Researcher: The target is a bacterial DUF2442 domain-containing protein, and the binder is a 90-residue minibinder.

Target sequence: MTTLQTEIQIAKAQNVTVTDDSLTVDLTDGRTISVPLAWYPRLVHSTPQERNNWRLIGNGEGIHWPDLDEDLSVEGLLLGRPSGESQRSFQRWLDERAQRSKQS

Starting binder sequence: DEDEDAAVRVLEGNALAMEFPKKDGGTLILIMPKEALEELDDDNKRRKRRFFRLFRRLLREEGVDLEEDDAEEDFRKTIEIFREYLRRLQ

Backbone model:
Amino acid sequence: MTTLQTEIQIAKAQNVTVTDDSLTVDLTDGRTISVPLAWYPRLVHSTPQERNNWRLIGNGEGIHWPDLDEDLSVEGLLLGRPSGESQRSFQRWLDERAQRSKQS
Amino acid sequence: DEDEDAAVRVLEGNALAMEFPKKDGGTLILIMPKEALEELDDDNKRRKRRFFRLFRRLLREEGVDLEEDDAEEDFRKTIEIFREYLRRLQ
Repeated sequence: MTTLQTEIQIAKAQNVTVTDDSLTVDLTDGRTISVPLAWYPRLVHSTPQERNNWRLIGNGEGIHWPDLDEDLSVEGLLLGRPSGESQRSFQRWLDERAQRSKQS
Repeated sequence: DEDEDAAVRVLEGNALAMEFPKKDGGTLILIMPKEALEELDDDNKRRKRRFFRLFRRLLREEGVDLEEDDAEEDFRKTIEIFREYLRRLQ
């Protein structure tokens, strides 16, 4: 018997805050989760505007950032899982961002 | 009365969850990888002071009452439990 499974069953996000150091998610059951931002490289490499443009998906079971094409699940946060993105995929995303910044 | 201290739970992937009560009755779950706490393992007092400063700020912003609940002492005990756990895994 594990208490972790019970906690996952009632986990829905209602608010998200991103700082330079952490991703913090308020859950509907009164819990607040804080994880290191470094676990999510796309969030680390985002602007404040992009970080703030999040939306809940799956009735609060997940969080989506359209500007970053990034999805996180509350289950994954509670289990302590960092980004599963491959380094190749992340590098490709970085390259695309660098090309956009060339218009200066 | 030798009950387990439930302040720390081990997660898959070598992460730890620490729980702190908030003033409003909610709970803060602070999740960090073991590597983050290894920076506190040694004689690097500057890094330890920086870590505790940022940690105290996070707790206050989330509504954890550091002055009434001895949260700093509880945090230090939690860190020591985690460091001991990491030593056993080696």

Structures and outcomes alike are computed, inferred from how a structure prediction model scores one interface against another; nothing here is measured. The first step is a single mutation in the binder's second helix, Leu58 to Asn. Does it improve complementarity at the interface with the target?

Modeller: No, predicted binding is unchanged, so the starting design stays the running best. Binder Leu58 only grazes target Ser34, and Asn58 makes no lasting contact with the target at all. Leu is greasy and Asn is polar, but with so little contact to lose, the swap probably has little to act on.

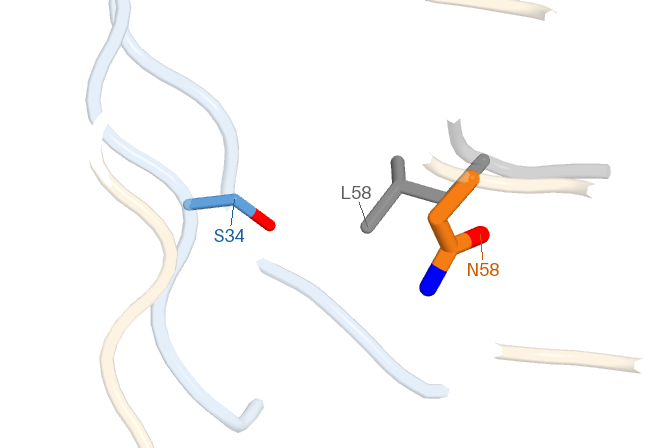
Close-up of Leu58 to Asn near target Ser34, with the old side chain in gray, the new one in orange and the target's residues in blue. In every panel, a dashed line is a polar contact in that particular model; the description keeps to bonds found in a majority of the models.

Researcher: The next step combines three mutations in the starting design: Glu19 to Val on the binder's second strand, with Gly26 to Ala and Leu28 to Met on its third. Any binding benefit from them?

Modeller: None. The set is a predicted liability, and the starting design is kept. Before the change, Glu19 has no lasting contact, Gly26 brushes target Gly30, and Leu28 rests against target Thr32. Afterwards the model can't place the complex reliably, so the new contacts can't be read. Ala is bulkier than Gly, which may crowd the strand close to target Gly30, but the three mutations come together and none can be singled out.

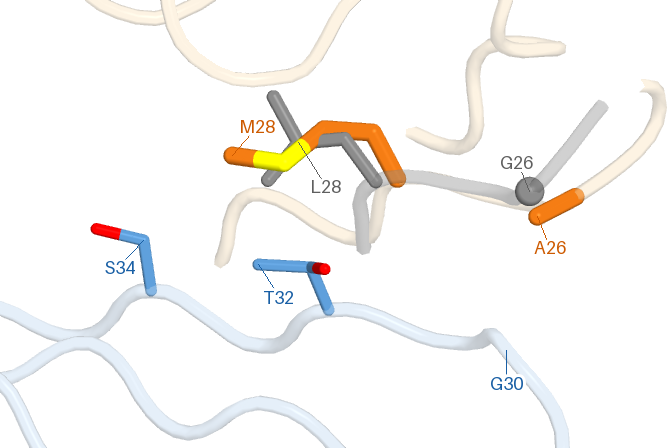
Close-up of Leu28 to Met and Gly26 to Ala, with target Gly30, Thr32 and Ser34.

Researcher: Now two mutations go into the starting design: Leu30 to Trp on the third strand and Leu54 to Arg on the second helix. Gain, loss or no change?

Modeller: Gain, by prediction, and the pair becomes the running best. Leu30 only touches the edge of target Ser34, while Trp30 lies firmly against it. Binder Leu58, itself unchanged, now settles on Ser34 too. Arg54 stays at the margin of target Asp21, as Leu54 did, though its positive charge suits that acidic neighbor better. A larger surface at position 30 may help, but the pair isn't separated, so the credit is shared.

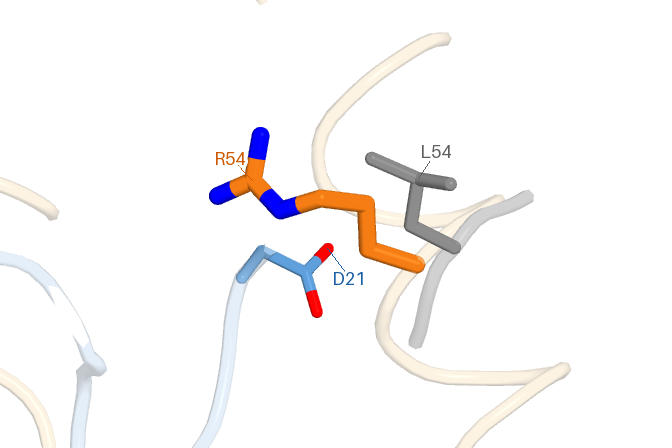
Close-up of Leu54 to Arg beside target Asp21.

Researcher: With Trp30 and Arg54 in place, the next step brings Ile29 to Val on the third strand and Glu62 to His on the second helix. Are they harmful or helpful to the complex with the target?

Modeller: Neither; the prediction is roughly neutral, and both are dropped. Val29 keeps everything Ile29 has: the contact with target Arg31 and the backbone-to-backbone hydrogen bonds with target Thr32 and Ser34. Glu62 sits near target Asp26, where two negative charges should repel, while His62 rests against target Thr24 instead. That looks like a better local fit, yet no overall gain is predicted, and the pairing hides what each mutation does alone.

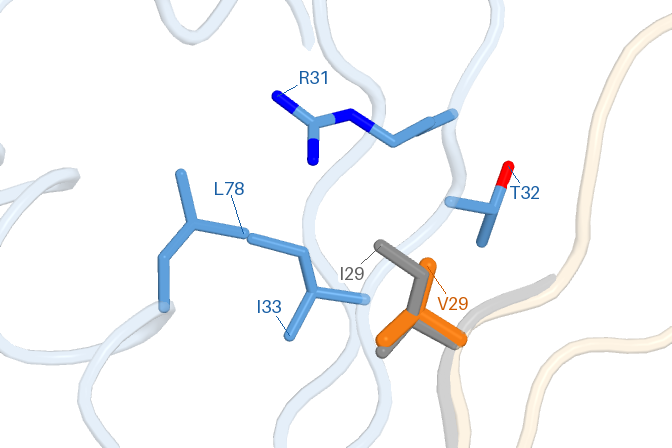
Close-up of Ile29 to Val, with target Arg31, Thr32, Ile33 and Leu78.

Researcher: Next come Leu11 to Thr on the first strand and Trp30 to Tyr on the third, both in the running best. Does this improve complementarity at the interface with the target?

Modeller: No, binding is predicted to be unchanged, and Leu11 and Trp30 stay. Leu11 lies against target Leu79 and Gly80, whereas Thr11 only skims Leu79. Tyr30 likewise has a lighter touch on target Ser34 than Trp30. Both contacts thin out without a predicted cost, and the contacts don't explain why.

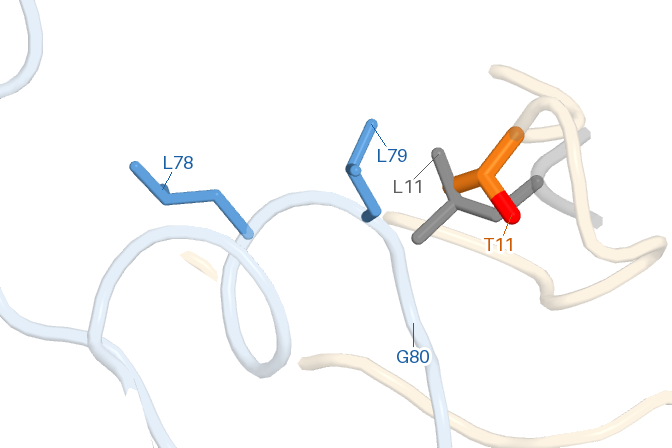
Close-up of Leu11 to Thr, with target Leu78, Leu79 and Gly80.

Researcher: A single mutation on the second helix follows, Arg47 to Lys. Any binding benefit from it?

Modeller: No benefit and no harm, by prediction, so Arg47 stays. Neither side chain has a lasting contact with the target, and both carry a positive charge. A like-for-like swap away from the interface gives the prediction little reason to move.

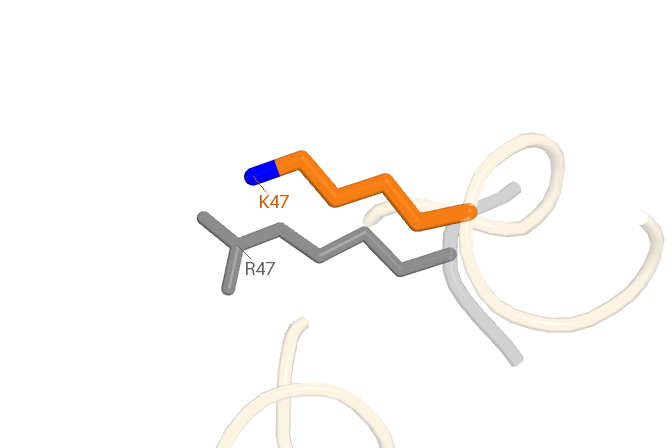
Close-up of Arg47 to Lys, with no target residue close enough to be drawn.

Researcher: The next mutation is Pro33 to Val, at the end of the third strand. Gain, loss or no change?

Modeller: Loss, as predicted, and Pro33 is retained. Pro33 touches both target Pro36 and target Trp39. Val33 keeps the tryptophan but loses the proline, while binder Ile29 picks up a contact with target Ile33. That new contact evidently doesn't compensate in the prediction. Val is also greasy, so the likelier issue is the shape of the side chain rather than its polarity.

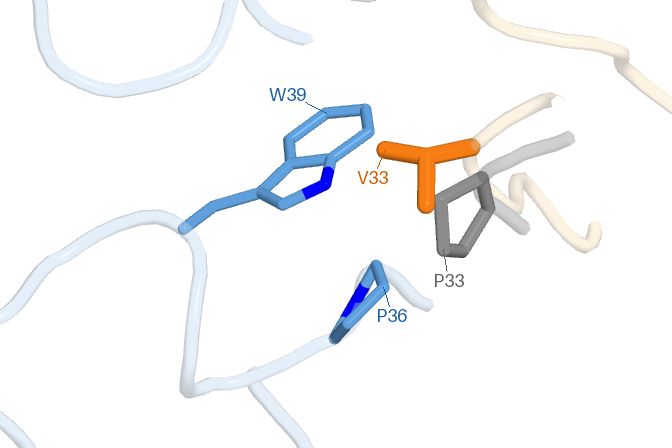
Close-up of Pro33 to Val, with target Pro36 and Trp39.

Researcher: Two mutations are next, Leu11 to Met on the first strand and Leu28 to Asp on the third. Are they harmful or helpful to the complex with the target?

Modeller: Harmful, with a large predicted loss, so both leucines stay. In the running best, Leu11 covers target Leu79 and Gly80, and Leu28 sits on target Thr32. With the mutations, the predicted complex is too uncertain for contacts to be read. Met11 remains greasy, while Asp28 puts a negative charge where a greasy side chain was, which makes it the likelier culprit, though the pair doesn't prove it.

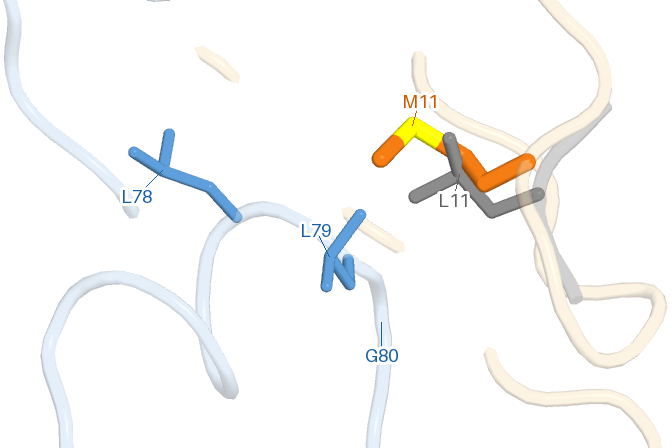
Close-up of Leu11 to Met, with target Leu78, Leu79 and Gly80.

Researcher: The next step is Glu12 to Asp, in the loop after the first strand. Does it improve complementarity at the interface with the target?

Modeller: No, predicted binding is unchanged, and Glu12 stays. Glu12 forms a salt bridge with target Arg81. Asp12 has the same charge on a shorter side chain; it loses the salt bridge and just touches target Leu79. The shorter reach probably explains the lost bridge, and the flat outcome suggests that this bridge adds little to the prediction.

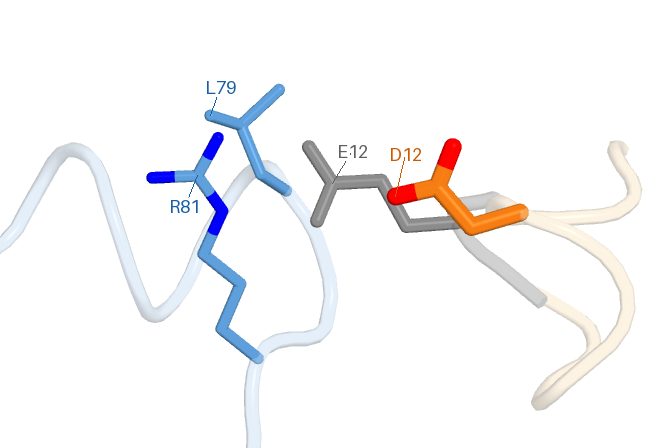
Close-up of Glu12 to Asp, with target Leu79 and Arg81.

Researcher: Position 62 on the second helix comes up again, this time alone: Glu62 to Thr. Any binding benefit from it?

Modeller: Yes, a predicted benefit, and Thr62 joins Trp30 and Arg54 in the running best. Glu62 holds its negative charge near target Asp26. Thr62 is uncharged and lightly touches target Thr24 and Thr32. Relief from repulsion is the likely reason. His62 also removes the negative charge, but it was tried only alongside Val29, so its flat result doesn't settle the matter.

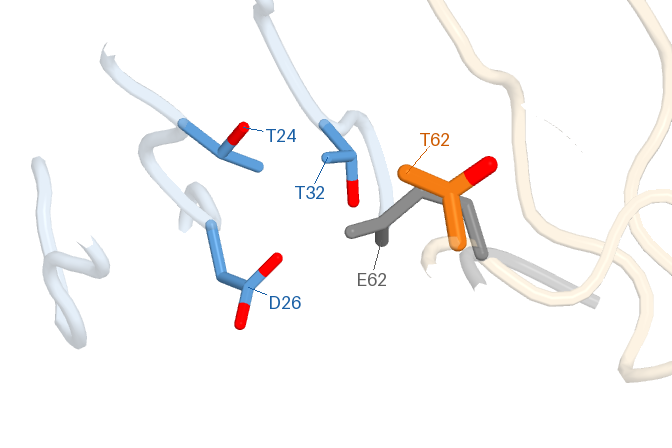
Close-up of Glu62 to Thr, with target Thr24, Asp26 and Thr32.

Researcher: Three mutations now enter that design: Lys22 to Asn on the second strand, Leu28 to Lys on the third, and Glu61 to Met on the second helix. Gain, loss or no change?

Modeller: Loss, and a large one by prediction; all three are rejected. Lys22 has a hydrogen bond to target Thr32, Leu28 rests on that same threonine, and Glu61 grazes target Thr19. The altered complex has no dependable predicted placement. Asn22 is shorter than Lys and may not reach as far, and Lys28 brings charge to a greasy position, but the blame can't be divided.

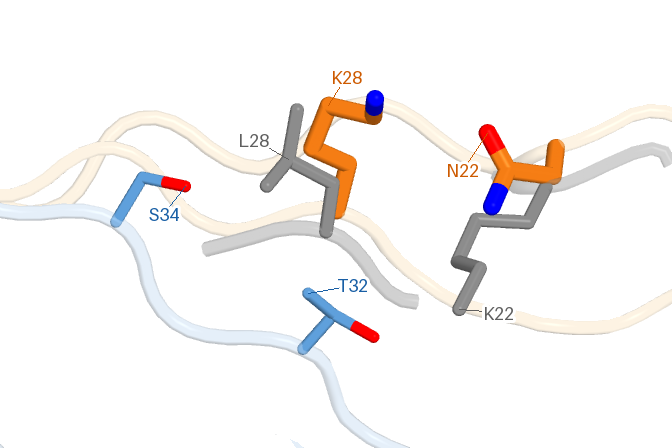
Close-up of Leu28 to Lys and Lys22 to Asn, with target Thr32 and Ser34.

Researcher: The next step pairs Leu28 to Val on the third strand with Arg54 to Gln on the second helix. Are they harmful or helpful to the complex with the target?

Modeller: Harmful, by prediction, so Leu28 and Arg54 remain. Val28 is smaller than Leu28 and only brushes target Thr32. Arg54 lies against target Asp21, whereas Gln54 moves to target Ser22. Binder Arg57 gains a hydrogen bond to Ser22, but Trp30 loses its contact with target Ser34. The weaker contacts on the third strand may outweigh the gains, though the two mutations aren't separated.

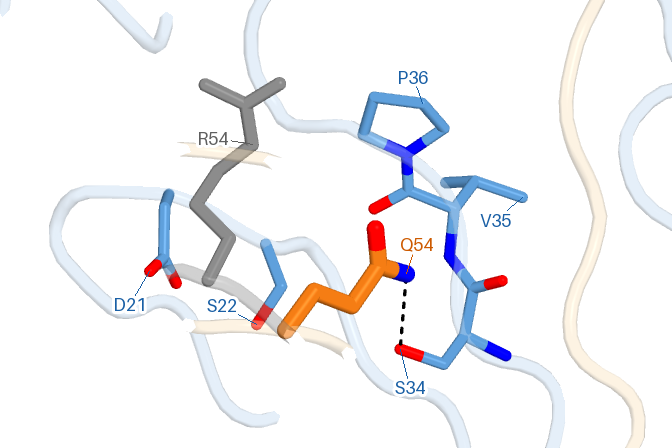
Close-up of Arg54 to Gln, the old binder laid onto the new pose, with target Asp21, Ser22, Ser34, Val35 and Pro36.

Researcher: Two third-strand mutations follow, Leu28 to Pro and Ile31 to Thr. Does this improve complementarity at the interface with the target?

Modeller: No, predicted binding worsens by a wide margin, and the running best stands. Leu28 sits on target Thr32. Ile31 lies against target Val35, Trp39 and Leu78, and its backbone hydrogen-bonds with the backbone of target Ser34. No reliable arrangement is predicted after the change. Pro tends to disrupt strands, and Thr is smaller and more polar than Ile, so either could contribute.

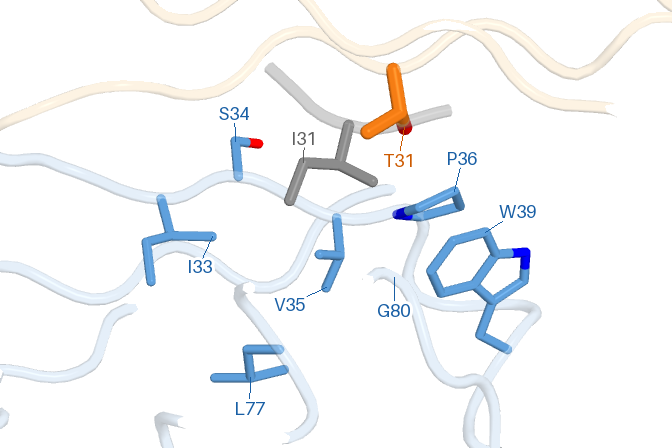
Close-up of Ile31 to Thr, the variant laid onto the earlier design's pose, with target Ile33, Ser34, Val35, Pro36, Trp39, Leu77 and Gly80.

Researcher: Position 58 on the second helix returns with Leu58 to Val. Any binding benefit from it?

Modeller: No benefit, no harm in the prediction, and Leu58 stays. Leu58 rests on target Ser34, while the smaller Val58 makes only light contact with target Ser22 and Ser34. Binder Ala15 gains a contact with target Gly80, which may offset the thinner fit.

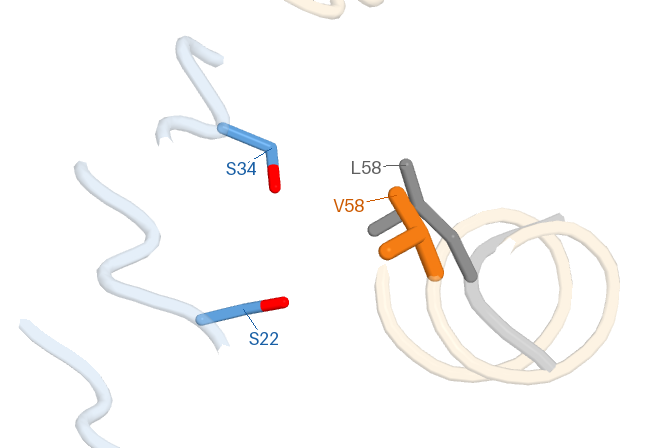
Close-up of Leu58 to Val, with target Ser22 and Ser34.

Researcher: Three mutations come next: Leu28 to Ala on the third strand, with Arg54 to Gln and Arg57 to Asn on the second helix. Gain, loss or no change?

Modeller: Gain, as predicted, and all three are carried forward. Ala28 makes less of target Thr32 than Leu28 does, and Trp30 again loses target Ser34. On the helix, Gln54 leaves target Asp21, rests against target Ser22 and Pro36, and hydrogen-bonds to both the backbone and the side chain of Ser34. Asn57 lightly touches target Thr19 and Ser22, where Arg57 only grazed Asp21. Elsewhere, Leu11 reaches target Gly80, Lys22 bonds to the backbone of target Gly30, and Ile31 meets target Ile33. Gln's polar, uncharged end plausibly suits this serine-rich patch, but Gln54 also appears in the losing pair with Val28, so the gain belongs to the set.

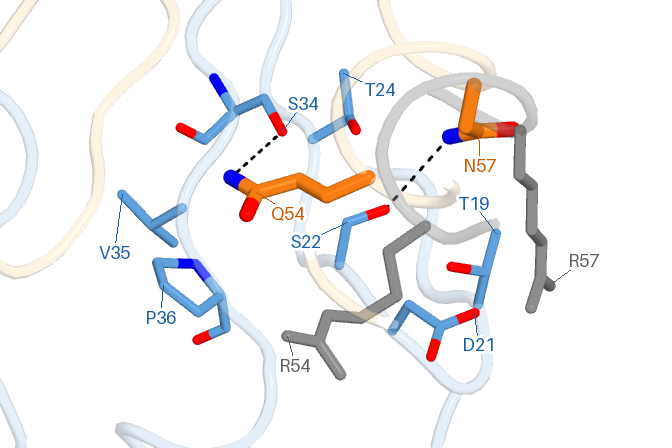
Close-up of Arg54 to Gln and Arg57 to Asn, the old binder laid onto the new pose, with target Thr19, Asp21, Ser22, Thr24, Ser34, Val35 and Pro36.

Researcher: The next mutation is in a loop, Asp42 to Ser. Is it harmful or helpful to the complex with the target?

Modeller: Helpful, by prediction, and Ser42 enters the running best. Neither Asp42 nor Ser42 has a lasting contact with the target. Binder Ile29 gains a contact with target Ile33, but the contacts don't show how a loop mutation would bring that about. The benefit is best left unexplained.

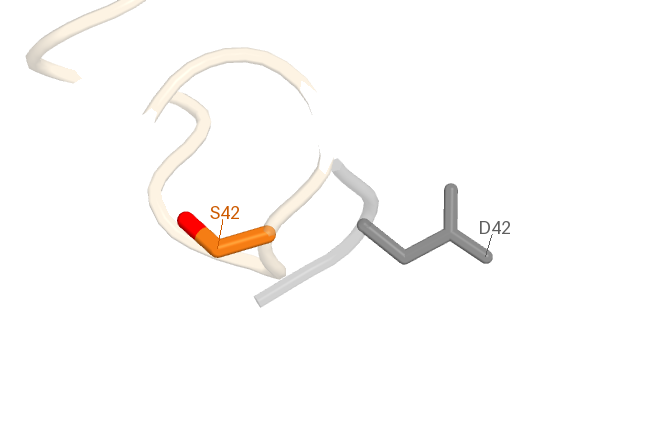
Close-up of Asp42 to Ser, with no target residue close enough to be drawn.

Researcher: In that design, Leu58 to Ile is tried on the second helix. Does it improve complementarity at the interface with the target?

Modeller: No, binding is predicted to worsen greatly, and Leu58 stays. Ile58 only skims target Ser22 and Ser34, where Leu58 sits squarely on Ser34. Binder Glu61 gains a hydrogen bond to target Thr24, but Glu12 loses its backbone pairing with target Leu79, Ile31 loses target Ile33, and Phe51 loses target Pro36. Ile is as greasy as Leu but shaped differently, so fit may matter. Even so, Val58 was neutral in an earlier background, and the contacts don't explain so large a drop.

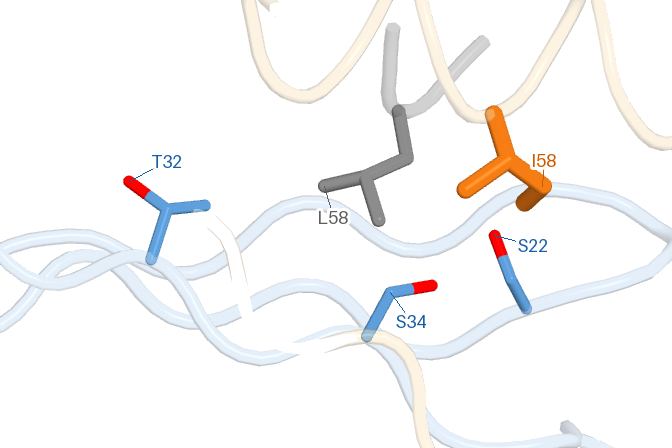
Close-up of Leu58 to Ile, with target Ser22, Thr32 and Ser34.

Researcher: Next is Ala15 to Phe on the second strand. Any binding benefit from it?

Modeller: None. It's a large predicted liability, and Ala15 is kept. Both side chains lie against target Trp39, so that contact survives. But Leu11 loses target Leu79 and Gly80, and Glu12 loses its backbone hydrogen bond with Leu79. Phe is far bulkier than Ala and probably pushes the neighboring stretch of the binder out of place. Gln54's new contact with target Asp21 doesn't make up for it.

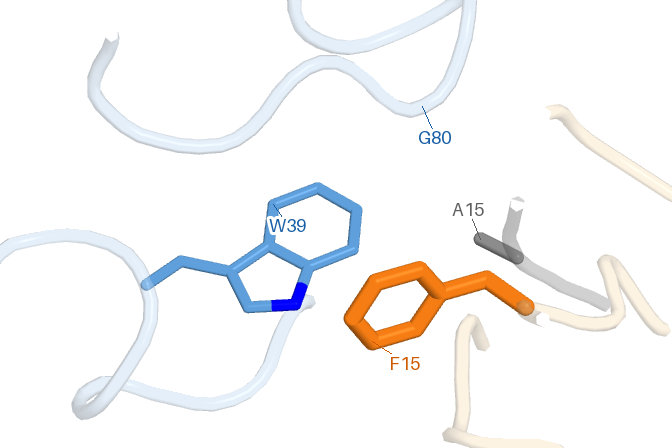
Close-up of Ala15 to Phe, with target Trp39 and Gly80.

Researcher: The next step joins Arg9 to Tyr on the first strand with Leu58 to Val on the second helix. Gain, loss or no change?

Modeller: Loss, again large in the prediction, and neither mutation is kept. Position 9 has no lasting contact before or after. Val58 has a slighter hold on target Ser34 than Leu58. Trp30 regains Ser34 and Glu61 bonds to target Thr24, but Leu11 loses Gly80, Glu12 loses its backbone bond with Leu79, and Ile29 loses Ile33. Val58 alone was neutral before Ala28, Gln54, Asn57 and Ser42 came in, so either Tyr9 or the changed background could be responsible.

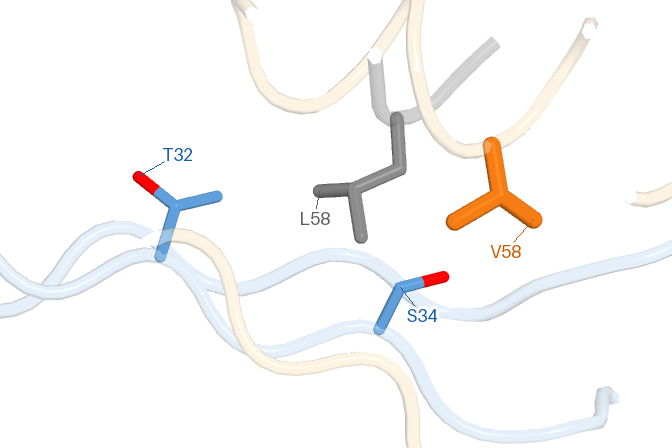
Close-up of Leu58 to Val, with target Thr32 and Ser34.

Researcher: Which design is the overall best?

Modeller: The one with Ala28, Trp30, Ser42, Gln54, Asn57 and Thr62, predicted to be far better than the starting design.

Final binder sequence: DEDEDAAVRVLEGNALAMEFPKKDGGTAIWIMPKEALEELDSDNKRRKRRFFRQFRNLLRETGVDLEEDDAEEDFRKTIEIFREYLRRLQ

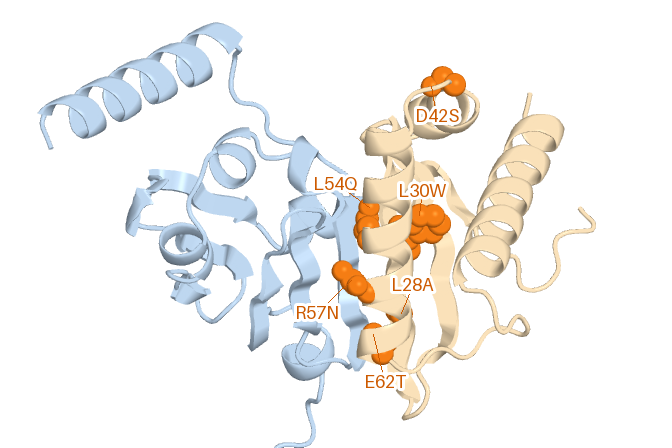
The whole final complex, target in pale blue and binder in pale orange, with the side chains that differ from the start as orange spheres.

Researcher: What does this target want from a binder?

Modeller: The predictions favor a strand that pairs with the target's exposed edge, backed by a helix with a mostly uncharged face. On the third strand, Thr27, Ile29 and Ile31 pair with the backbone of target Gly30, Thr32 and Ser34. Greasy side chains suit positions 29 and 31, and Val seems tolerable at 29. Pro33 is favored over Val beside target Trp39. At position 28, Asp, Lys and Pro all appear in heavily losing sets, so charge or Pro is a poor bet there; Ala is acceptable alongside Gln54 and Asn57.

Near target Trp39, position 15 should stay small. Leu11 covers target Leu79 and Gly80, though Thr11 cost nothing in its pairing with Tyr30. Glu12 can bridge to target Arg81, but that bridge looks dispensable. Lys22 bonds to target Gly30 and Thr32, and its loss was tested only within a failing set.

On the helix, Gln54 offers polar contacts to target Ser34, and Leu58 is the safest choice against that same serine, since its substitutes range from neutral to strongly harmful depending on the background. Position 62 favors a small, uncharged residue such as Thr; a negative charge near target Asp26 is best avoided. Phe51 against target Pro36 and Arg53 in a salt bridge with target Asp21 also belong to the final interface, but neither was mutated, so their importance remains untested.